The target was the CTD-interacting domain (CID) of human Regulation of nuclear pre-mRNA domain-containing protein 1A, a helical domain that recognises the C-terminal tail of RNA polymerase II. The binder was a 125-residue nanobody.

Target sequence: SAFSEAALEKKLSELSNSQQSVQTLSLWLIHHRKHSRPIVTVWERELRKAKPNRKLTFLYLANDVIQNSKRKGPEFTKDFAPVIVEAFKHVSSETDESCKKHLGRVLSIWEERSVYENDVLEQLKQALYGDK

Starting nanobody: EVQLVESGGRLVRTGGSLRLSCAASGYTFSTYDMGWFRQAPGKEREVVAAISTSGGSTWYADSVKGRFTISRDNAKNTVYLQMNSLKPEDTAVYYCARDLVIIGGEVFILDIEYWGQGTQVTVSS

Predicted complex (target, then binder):
């Protein structure tokens, strides 16, 4: 279907923490990767509005998009980079230790697979673990 | 290098039981949630069970709930799948994988990069 910011806003409001829901929206976003900048902008805005129990799901969506879009092009990896550290910090501060454990696992996978360079990875580690 | 080696698959009769093992190496096993997947001929791989790092949380697909039990032994870097009351529909190649997490009673798959050769389970009538 056609991309619009309103369509994305609606789809994010319907996003659930199920594998099917995350993967379905991720595929739609990757199909529209030429719109990565407005996609990331809407995603960040809606993340901040979301209830705490939904915020981790937004990060799993970002993880799925970033990793699965790499074979299609660099747009999402590049456009998520300036916002992802603050997003990790935001979600980690709004939720419990279980959330930090799960974000730590995403970060470990990103480090192992060189999803981002060391400077971003160190900032992510600081965002997640620096305020113990 | 990450290696996952599945074993224990064989031919069993309907109603039978089987225990699969997955030996992991090349990473810190105890810090990853683990899952079992299966792939029937002509079908996509599907996750059937998952277990948290400590074993304190588990998840099962509806098709196997009540019949399969996932467990792990972090000292042996091994994850297991006990399969009871087997049905012909359970016939598949079974794989273990690590790149998933259990959150809020659901499993999220993070982009699985490492697969072993799998182990064939065949359930005859």
């Amino acid at each position: 279907s056609a991309f619009s910011e309103a369509a994305l806003e609606k789809k994010l409001s319907e996003l659930s923490n199920s594998q099917q829901s995350v993967q379905t929206l991720s595929l739609w976003l990757i199909h529209h990767r030429k719109h990565s900048r407005p996609i990331v902008t809407v995603w960040e805005r809606e993340l901040r509005k979301a209830k705490p129990n939904r915020k981790l799901t937004f990060l799993y969506l970002a993880n799925d998009v970033i990793q699965n879009s790499k074979r299609k092009g660099p747009e999402f990896t590049k456009d998520f980079a300036p916002v992802i550290v603050e997003a990790f910090k935001h979600v980690s501060s709004e939720t419990d230790e279980s959330c930090k454990k799960h974000l730590g696992r995403v970060l470990s996978i990103w480090e192992e697979r060189s999803v981002y360079e060391n400077d971003v990875l160190e900032q992510l580690k600081q965002a997640l673990y620096g305020d113990k | 290098e990450v290696q996952l080696v599945e074993s224990g698959g064989r031919l069993v009769r309907t109603g039978g039981s089987l225990r699969l093992s997955c030996a992991a190496s090349g990473y810190t096993f105890s810090t990853y949630d683990m899952g079992w997947f299966r792939q029937a001929p002509g079908k996509e791989r599907e996750v059937v069970a998952a277990i948290s790092t400590s074993g304190g949380s588990t998840w099962y697909a509806d098709s196997v709930k009540g019949r399969f039990t996932i467990s792990r032994d972090n000292a042996k870097n091994t994850v297991y799948l006990q399969m009871n009351s087997l049905k012909p529909e359970d016939t598949a190649v079974y794989y273990c994988a690590r790149d998933l997490v259990i959150i809020g009673g659901e499993v999220f798959i993070l982009d699985i990069e490492y697969w072993g050769q799998g182990t064939q389970v065949t359930v005859s009538s």

The site was mostly helical. It ran from the target's loop residues Asn17 and Ser18 and the adjoining Gln19, across Leu56, Tyr60, Asn63, Gln67 and Asn68, to a largely basic stretch bearing Lys101, His102, Arg105, Ile109, Glu112 and Arg113. Numbering is sequential along each chain and follows no antibody scheme. All structures and outcomes were model predictions, which experiments might not reproduce. Each variant was built on and compared with the current lead, the best design up to that point.

## Variant 1

I103F/F108I/D111N, all in CDR3, scored far above the starting design and became the current lead. The start could not be placed reliably on the target, whereas this variant had a defined interface. Binder Phe103 lay against target Asn17, Leu56, Tyr60 and His102, with a backbone hydrogen bond to Asn17, and binder Ile108 met target Asn17, Ser18 and Tyr60. Binder Asn111 rested on target Gln67 and hydrogen-bonded to Asn68 and, through its backbone, Arg113. Nonpolar packing beside a polar anchor plausibly explained the gain, but no single change could be credited.

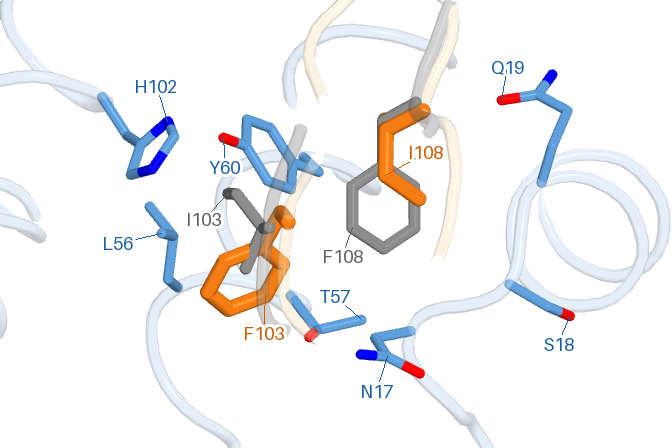
F108I and I103F near target Asn17, Ser18, Leu56, Tyr60 and His102, with old side chains in gray, new ones in orange and target residues in blue. In every panel, a dashed line is a polar contact in that particular model; some don't hold up in repeat predictions, and the text doesn't count them.

## Variant 2

With I108A, predicted affinity decreased sharply. The alanine still touched target Tyr60 but no longer reached Asn17 or Ser18. Binder Val101 also lost contact with target Tyr60, and binder Gly104 its hydrogen bond to target Asn17. A methyl group was probably too small to support the loop here, and isoleucine was kept.

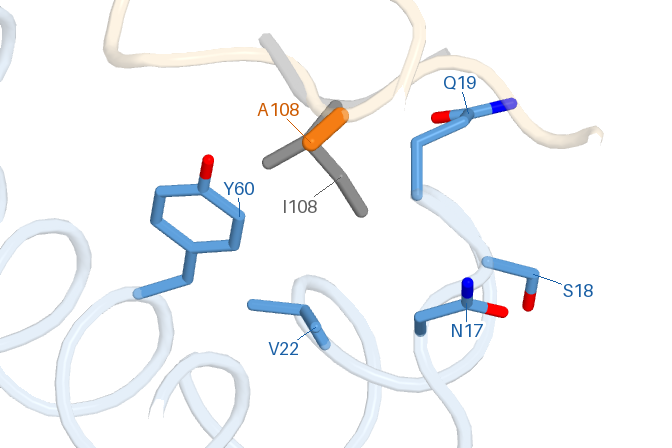
I108A beside target Asn17, Ser18, Gln19, Val22 and Tyr60.

## Variant 3

T31K/I109T/E113Y scored level with the current lead and was not adopted. Binder Thr109 added a side-chain hydrogen bond to target Gln19, which isoleucine could not make. However, binder Lys31 lost the backbone hydrogen bond to target Arg105, and binder Tyr113 lay against target Arg113 without the former salt bridge. The gains and losses may have cancelled.

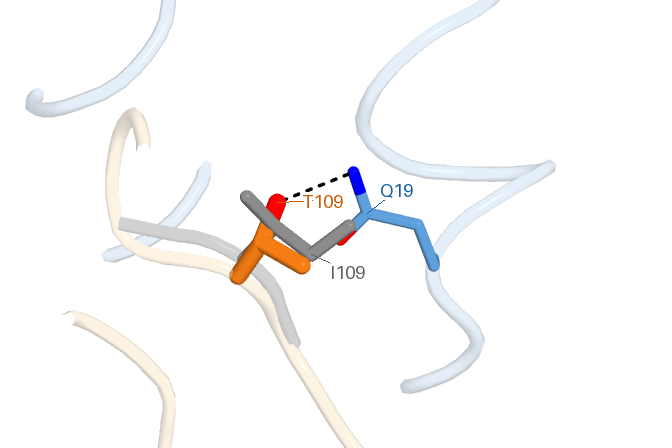
I109T next to target Gln19.

## Variant 4

F103L was predicted to be tolerated, with no advantage, so phenylalanine stayed. Leucine reached the same target residues, Asn17, Leu56, Tyr60 and His102, and preserved the backbone hydrogen bond to Asn17. This patch appeared to accept a sizeable hydrophobic group with or without an aromatic ring.

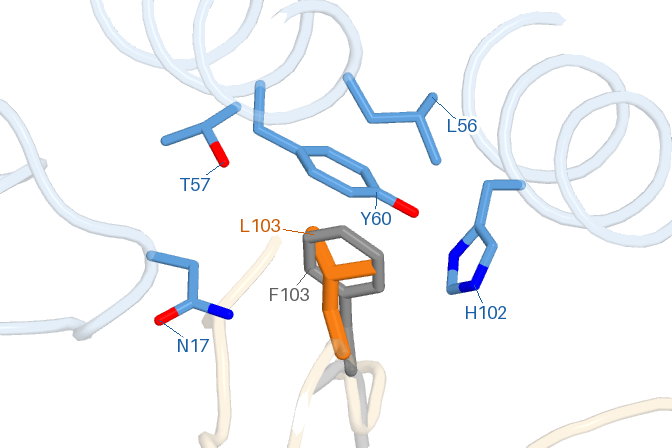
F103L among target Asn17, Leu56, Thr57, Tyr60 and His102.

## Variant 5

N111L/Y114K left predicted binding essentially unchanged, and the current lead stood. Binder Leu111 gave up the hydrogen bonds of asparagine and packed against target Gln67, Ile109 and Arg113, so nonpolar contact may have compensated. Binder Tyr114 had only grazed target Glu112, and the lysine made no lasting contact.

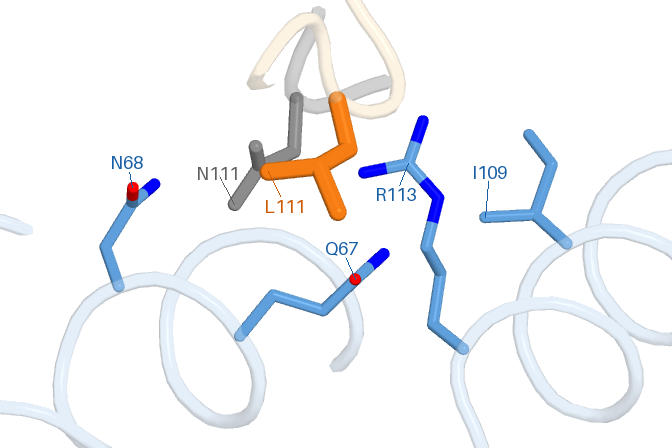
N111L with target Gln67, Asn68, Ile109 and Arg113.

## Variant 6

Y32E/I108N/L110Q came out far behind in the prediction, with no dependable binding mode. In the current lead, binder Tyr32 packed against and hydrogen-bonded to target Arg105, while binder Ile108 and Leu110 both lay on target Tyr60. Replacing these two aliphatic side chains with amides probably disrupted the hydrophobic centre, although the three effects could not be separated.

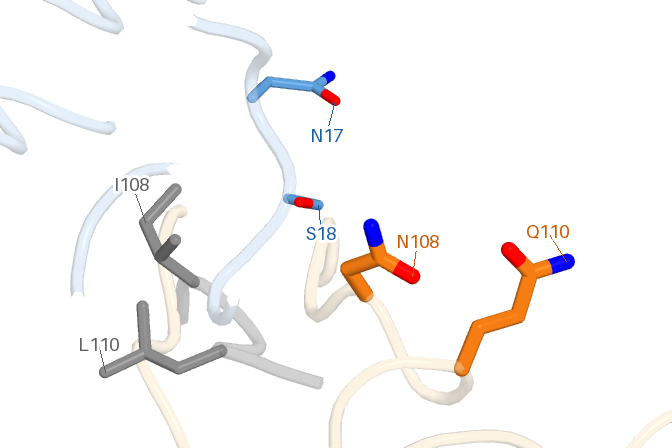
I108N and L110Q near target Asn17 and Ser18, with the old binder laid onto the new pose.

## Variant 7

T31N/I102P/N111D was predicted to be severely damaging. Binder Asn31 lost the hold on target Arg105, and binder Pro102 the faint contact with target His102. Binder Asp111 left target Gln67 and Asn68 for Ile109 and a salt bridge with Arg113, while binder Asp99 lost its own bridge to that arginine. The whole nanobody shifted, bringing its framework residues Glu44 and Val47 onto the target. Either the rigid proline or the new charge could have disturbed CDR3.

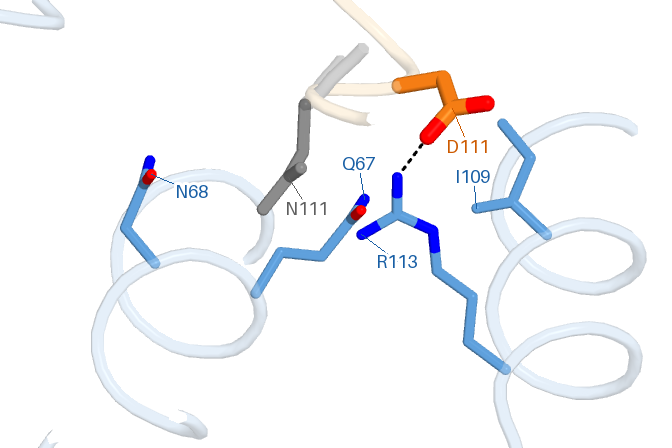
N111D with target Gln67, Asn68, Ile109 and Arg113.

## Variant 8

Predicted affinity held steady with E106Q, which was not retained. Glutamine lay against target Asn17 and Ser18 just as glutamate had, suggesting that this uncharged loop did not need an acidic partner.

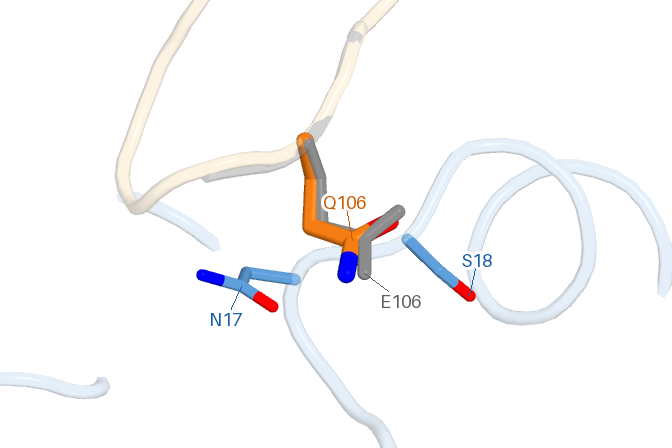
E106Q beside target Asn17 and Ser18.

## Variant 9

For V101F/V107H/I109Q, predicted binding was far weaker, and the nanobody found no reliable placement. Previously, binder Val101 had sat on target Tyr60, binder Ile109 had packed against target Gln19, and binder Val107 had only brushed that glutamine. All three changes removed a β-branched side chain, so altered loop shape was one possible cause, and crowding by the phenyl ring another.

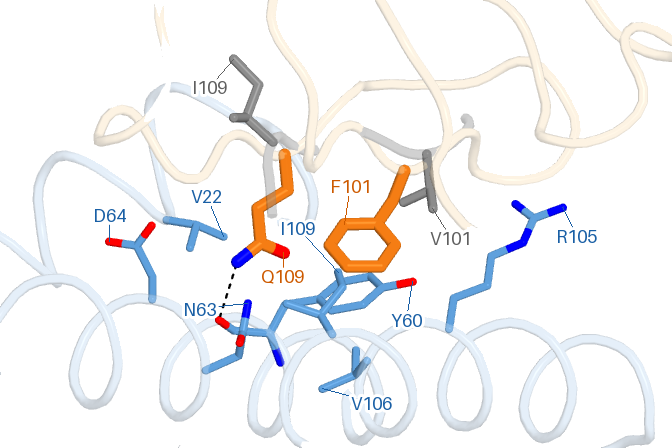
V101F and I109Q with target Val22, Tyr60, Asn63, Asp64, Arg105, Val106 and Ile109.

## Variant 10

T53S/I109T came out ahead in the prediction and became the current lead. Binder Ser53, in CDR2, remained as marginal to target Lys101 as threonine had been. Binder Thr109 kept the packing and backbone hydrogen bond to target Gln19 and added a bond through its hydroxyl. Nearby, binder Asn111 gained hydrogen bonds to target Asn63 and Gln67, while binder Leu110 lost its backbone bond to the latter. The contacts pointed to I109T, but it was not tested alone and had brought no net gain in variant 3.

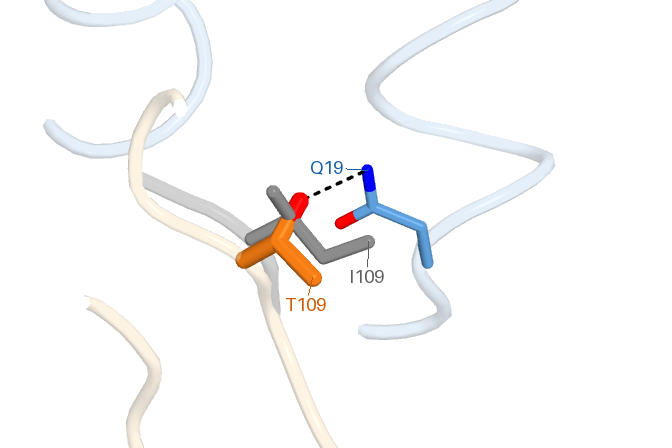
I109T against target Gln19.

## Variant 11

E106N/N111Y scored slightly below the current lead. Binder Asn106 gained hydrogen bonds to target Asn17 but no longer met Ser18. Binder Tyr111 lay on target Gln67 and Asn68 without the side-chain hydrogen bonds that asparagine had made to them and to Asn63. Binder Tyr32 also lost its bond to target Arg105, and these losses seemed narrowly to outweigh the gains.

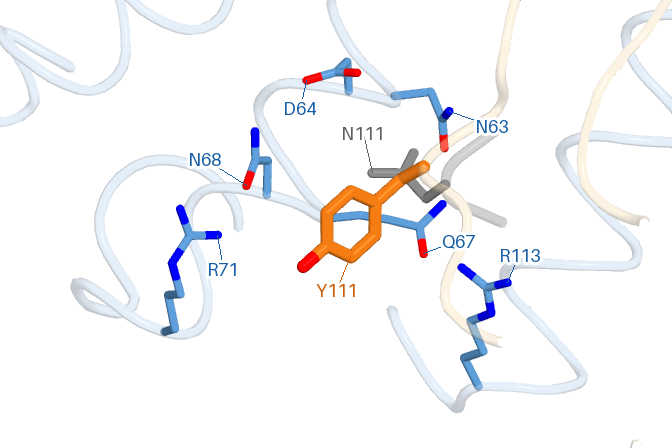
N111Y among target Asn63, Asp64, Gln67, Asn68, Arg71 and Arg113.

## Variant 12

Predicted affinity decreased with E106S/V107H. Binder Ser106 left target Ser18 but bonded to the backbone of Asn17, and binder His107 turned a glancing contact with target Gln19 into packing and a bond between backbones. Elsewhere, the binder's Phe103 lost target Leu56, its Ile108 lost target Ser18, and its Tyr32 lost the hydrogen bond to target Arg105. The local gains may have come at the expense of the wider fit.

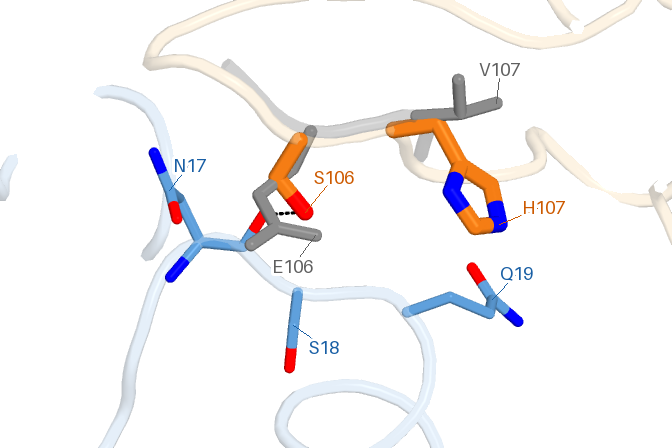
E106S and V107H beside target Asn17, Ser18 and Gln19.

## Variant 13

Y32E/E106N/L110S scored far below the current lead and gave no trustworthy complex. It removed the binder tyrosine that met target Arg105 and the leucine that spanned target Tyr60 and Ile109. E106N had been part of only a slight decline in variant 11, so the other changes were likelier causes. As in variant 6, Y32E accompanied a polar residue at binder position 110, leaving their shares unresolved.

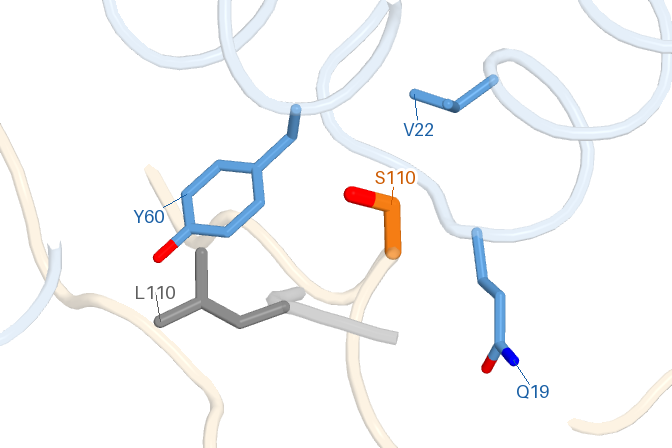
L110S near target Gln19, Val22 and Tyr60, with the old binder laid onto the new pose.

## Variant 14

S53Y made no appreciable difference to predicted binding, and serine was kept. The tyrosine lay against target Lys101, which serine had scarcely reached, but added contact at this edge of the site apparently counted for little.

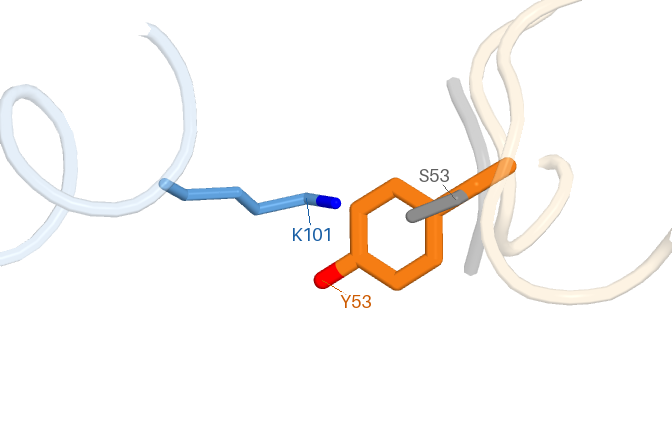
S53Y next to target Lys101.

## Variant 15

Y32Q/S53E/E113D drew level in the prediction and was not carried forward. Binder Gln32 lost the tyrosine's hydrogen bond and only skimmed target Arg105 and Ser108. Binder Asp113 preserved the salt bridge to target Arg113, though not the packing. New salt bridges, from binder Glu53 to target Lys101 and binder Asp33 to target Arg105, may have made up the difference.

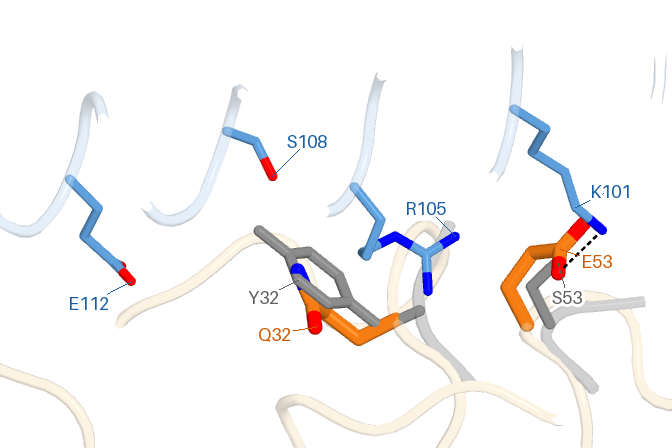
Y32Q and S53E with target Lys101, Arg105, Ser108 and Glu112.

## Variant 16

I108F was predicted to be tolerated but no better, so isoleucine remained. The ring kept the contacts with target Asn17, Ser18 and Tyr60 and extended to Gln19 and Val22, while binder Gly104 and Glu106 lost their hold on the target loop. Since this restored the starting residue, F108I was probably not the main source of the gain in variant 1.

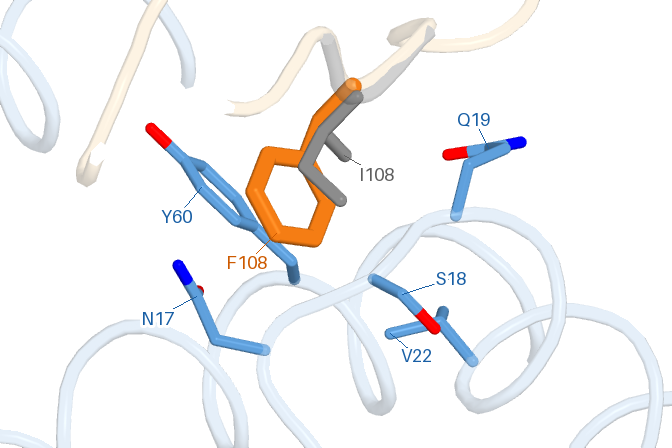
I108F among target Asn17, Ser18, Gln19, Val22 and Tyr60.

## Variant 17

With T31D/V107I/T109I, predicted binding was weaker. Binder Asp31 retained the backbone bond to target Arg105, and binder Ile107 gained packing and a backbone bond with target Gln19. Binder Ile109, however, lacked the hydroxyl bond to that glutamine, and binder Asn111 lost its bonds to target Asn63 and Gln67. This mirrored variant 10 and supported a role for the threonine without isolating it.

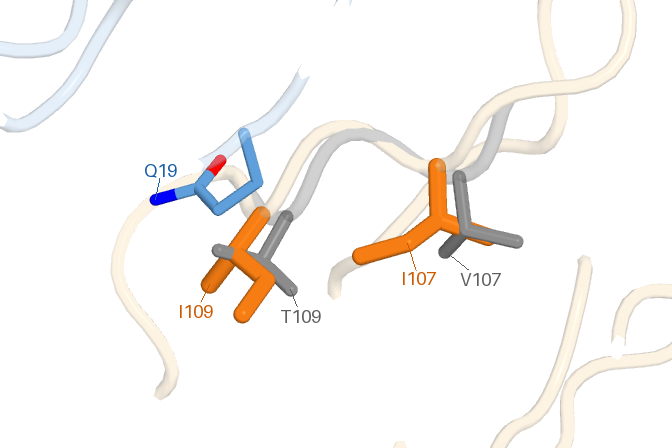
T109I and V107I beside target Gln19.

## Variant 18

E113W scored slightly above the current lead and replaced it. Tryptophan gave up the salt bridge to target Arg113 but still lay against that residue. An indole can interact favourably with a guanidinium group and offers more surface than the tyrosine of variant 3, although the contacts alone did not explain the small gain.

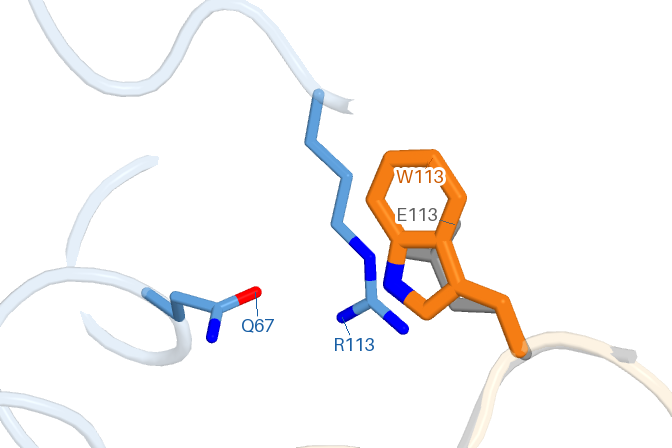
E113W with target Gln67 and Arg113.

## The final design

Variant 18 was the best design overall. It carried T53S/I103F/F108I/I109T/D111N/E113W, scored far above the start and had a confidently predicted interface.

Final nanobody: EVQLVESGGRLVRTGGSLRLSCAASGYTFSTYDMGWFRQAPGKEREVVAAISSSGGSTWYADSVKGRFTISRDNAKNTVYLQMNSLKPEDTAVYYCARDLVIFGGEVITLNIWYWGQGTQVTVSS

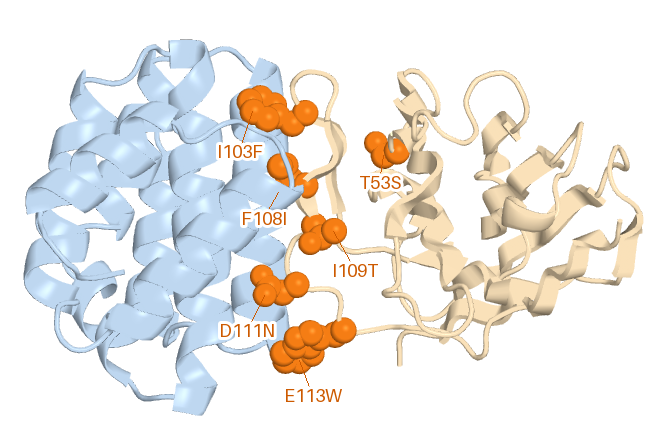
The final complex, with the target in pale blue, the binder in pale orange and the side chains that differ from the start as orange spheres.

## What the target asked of a binder

The predictions favoured a CDR3 that gathered hydrophobic side chains around target Tyr60, here binder Val101, Phe103, Ile108 and Leu110. Leucine served equally at binder position 103 and phenylalanine at 108, whereas alanine at 108 was the clearest single liability.

Around this centre, they favoured neutral hydrogen-bonding groups: binder Thr109 against target Gln19, and binder Asn111 among target Asn63, Gln67 and Asn68, although leucine at 111 was tolerated in an earlier lead. The periphery was more permissive. Binder positions 53 and 106 accepted other side chains, binder Tyr32 on target Arg105 could give way to glutamine in one combination, and binder position 113 took acidic or aromatic partners for target Arg113, with a slight preference for tryptophan.

The predictions disfavoured combinations that put polar residues at binder positions 108 or 110 alongside Glu32, joined Phe101 with His107 and Gln109, or paired Pro102 with Asp111, though none of these changes was tested alone. Extra contacts at the rim brought no predicted benefit when the central packing or hydrogen bonds were lost.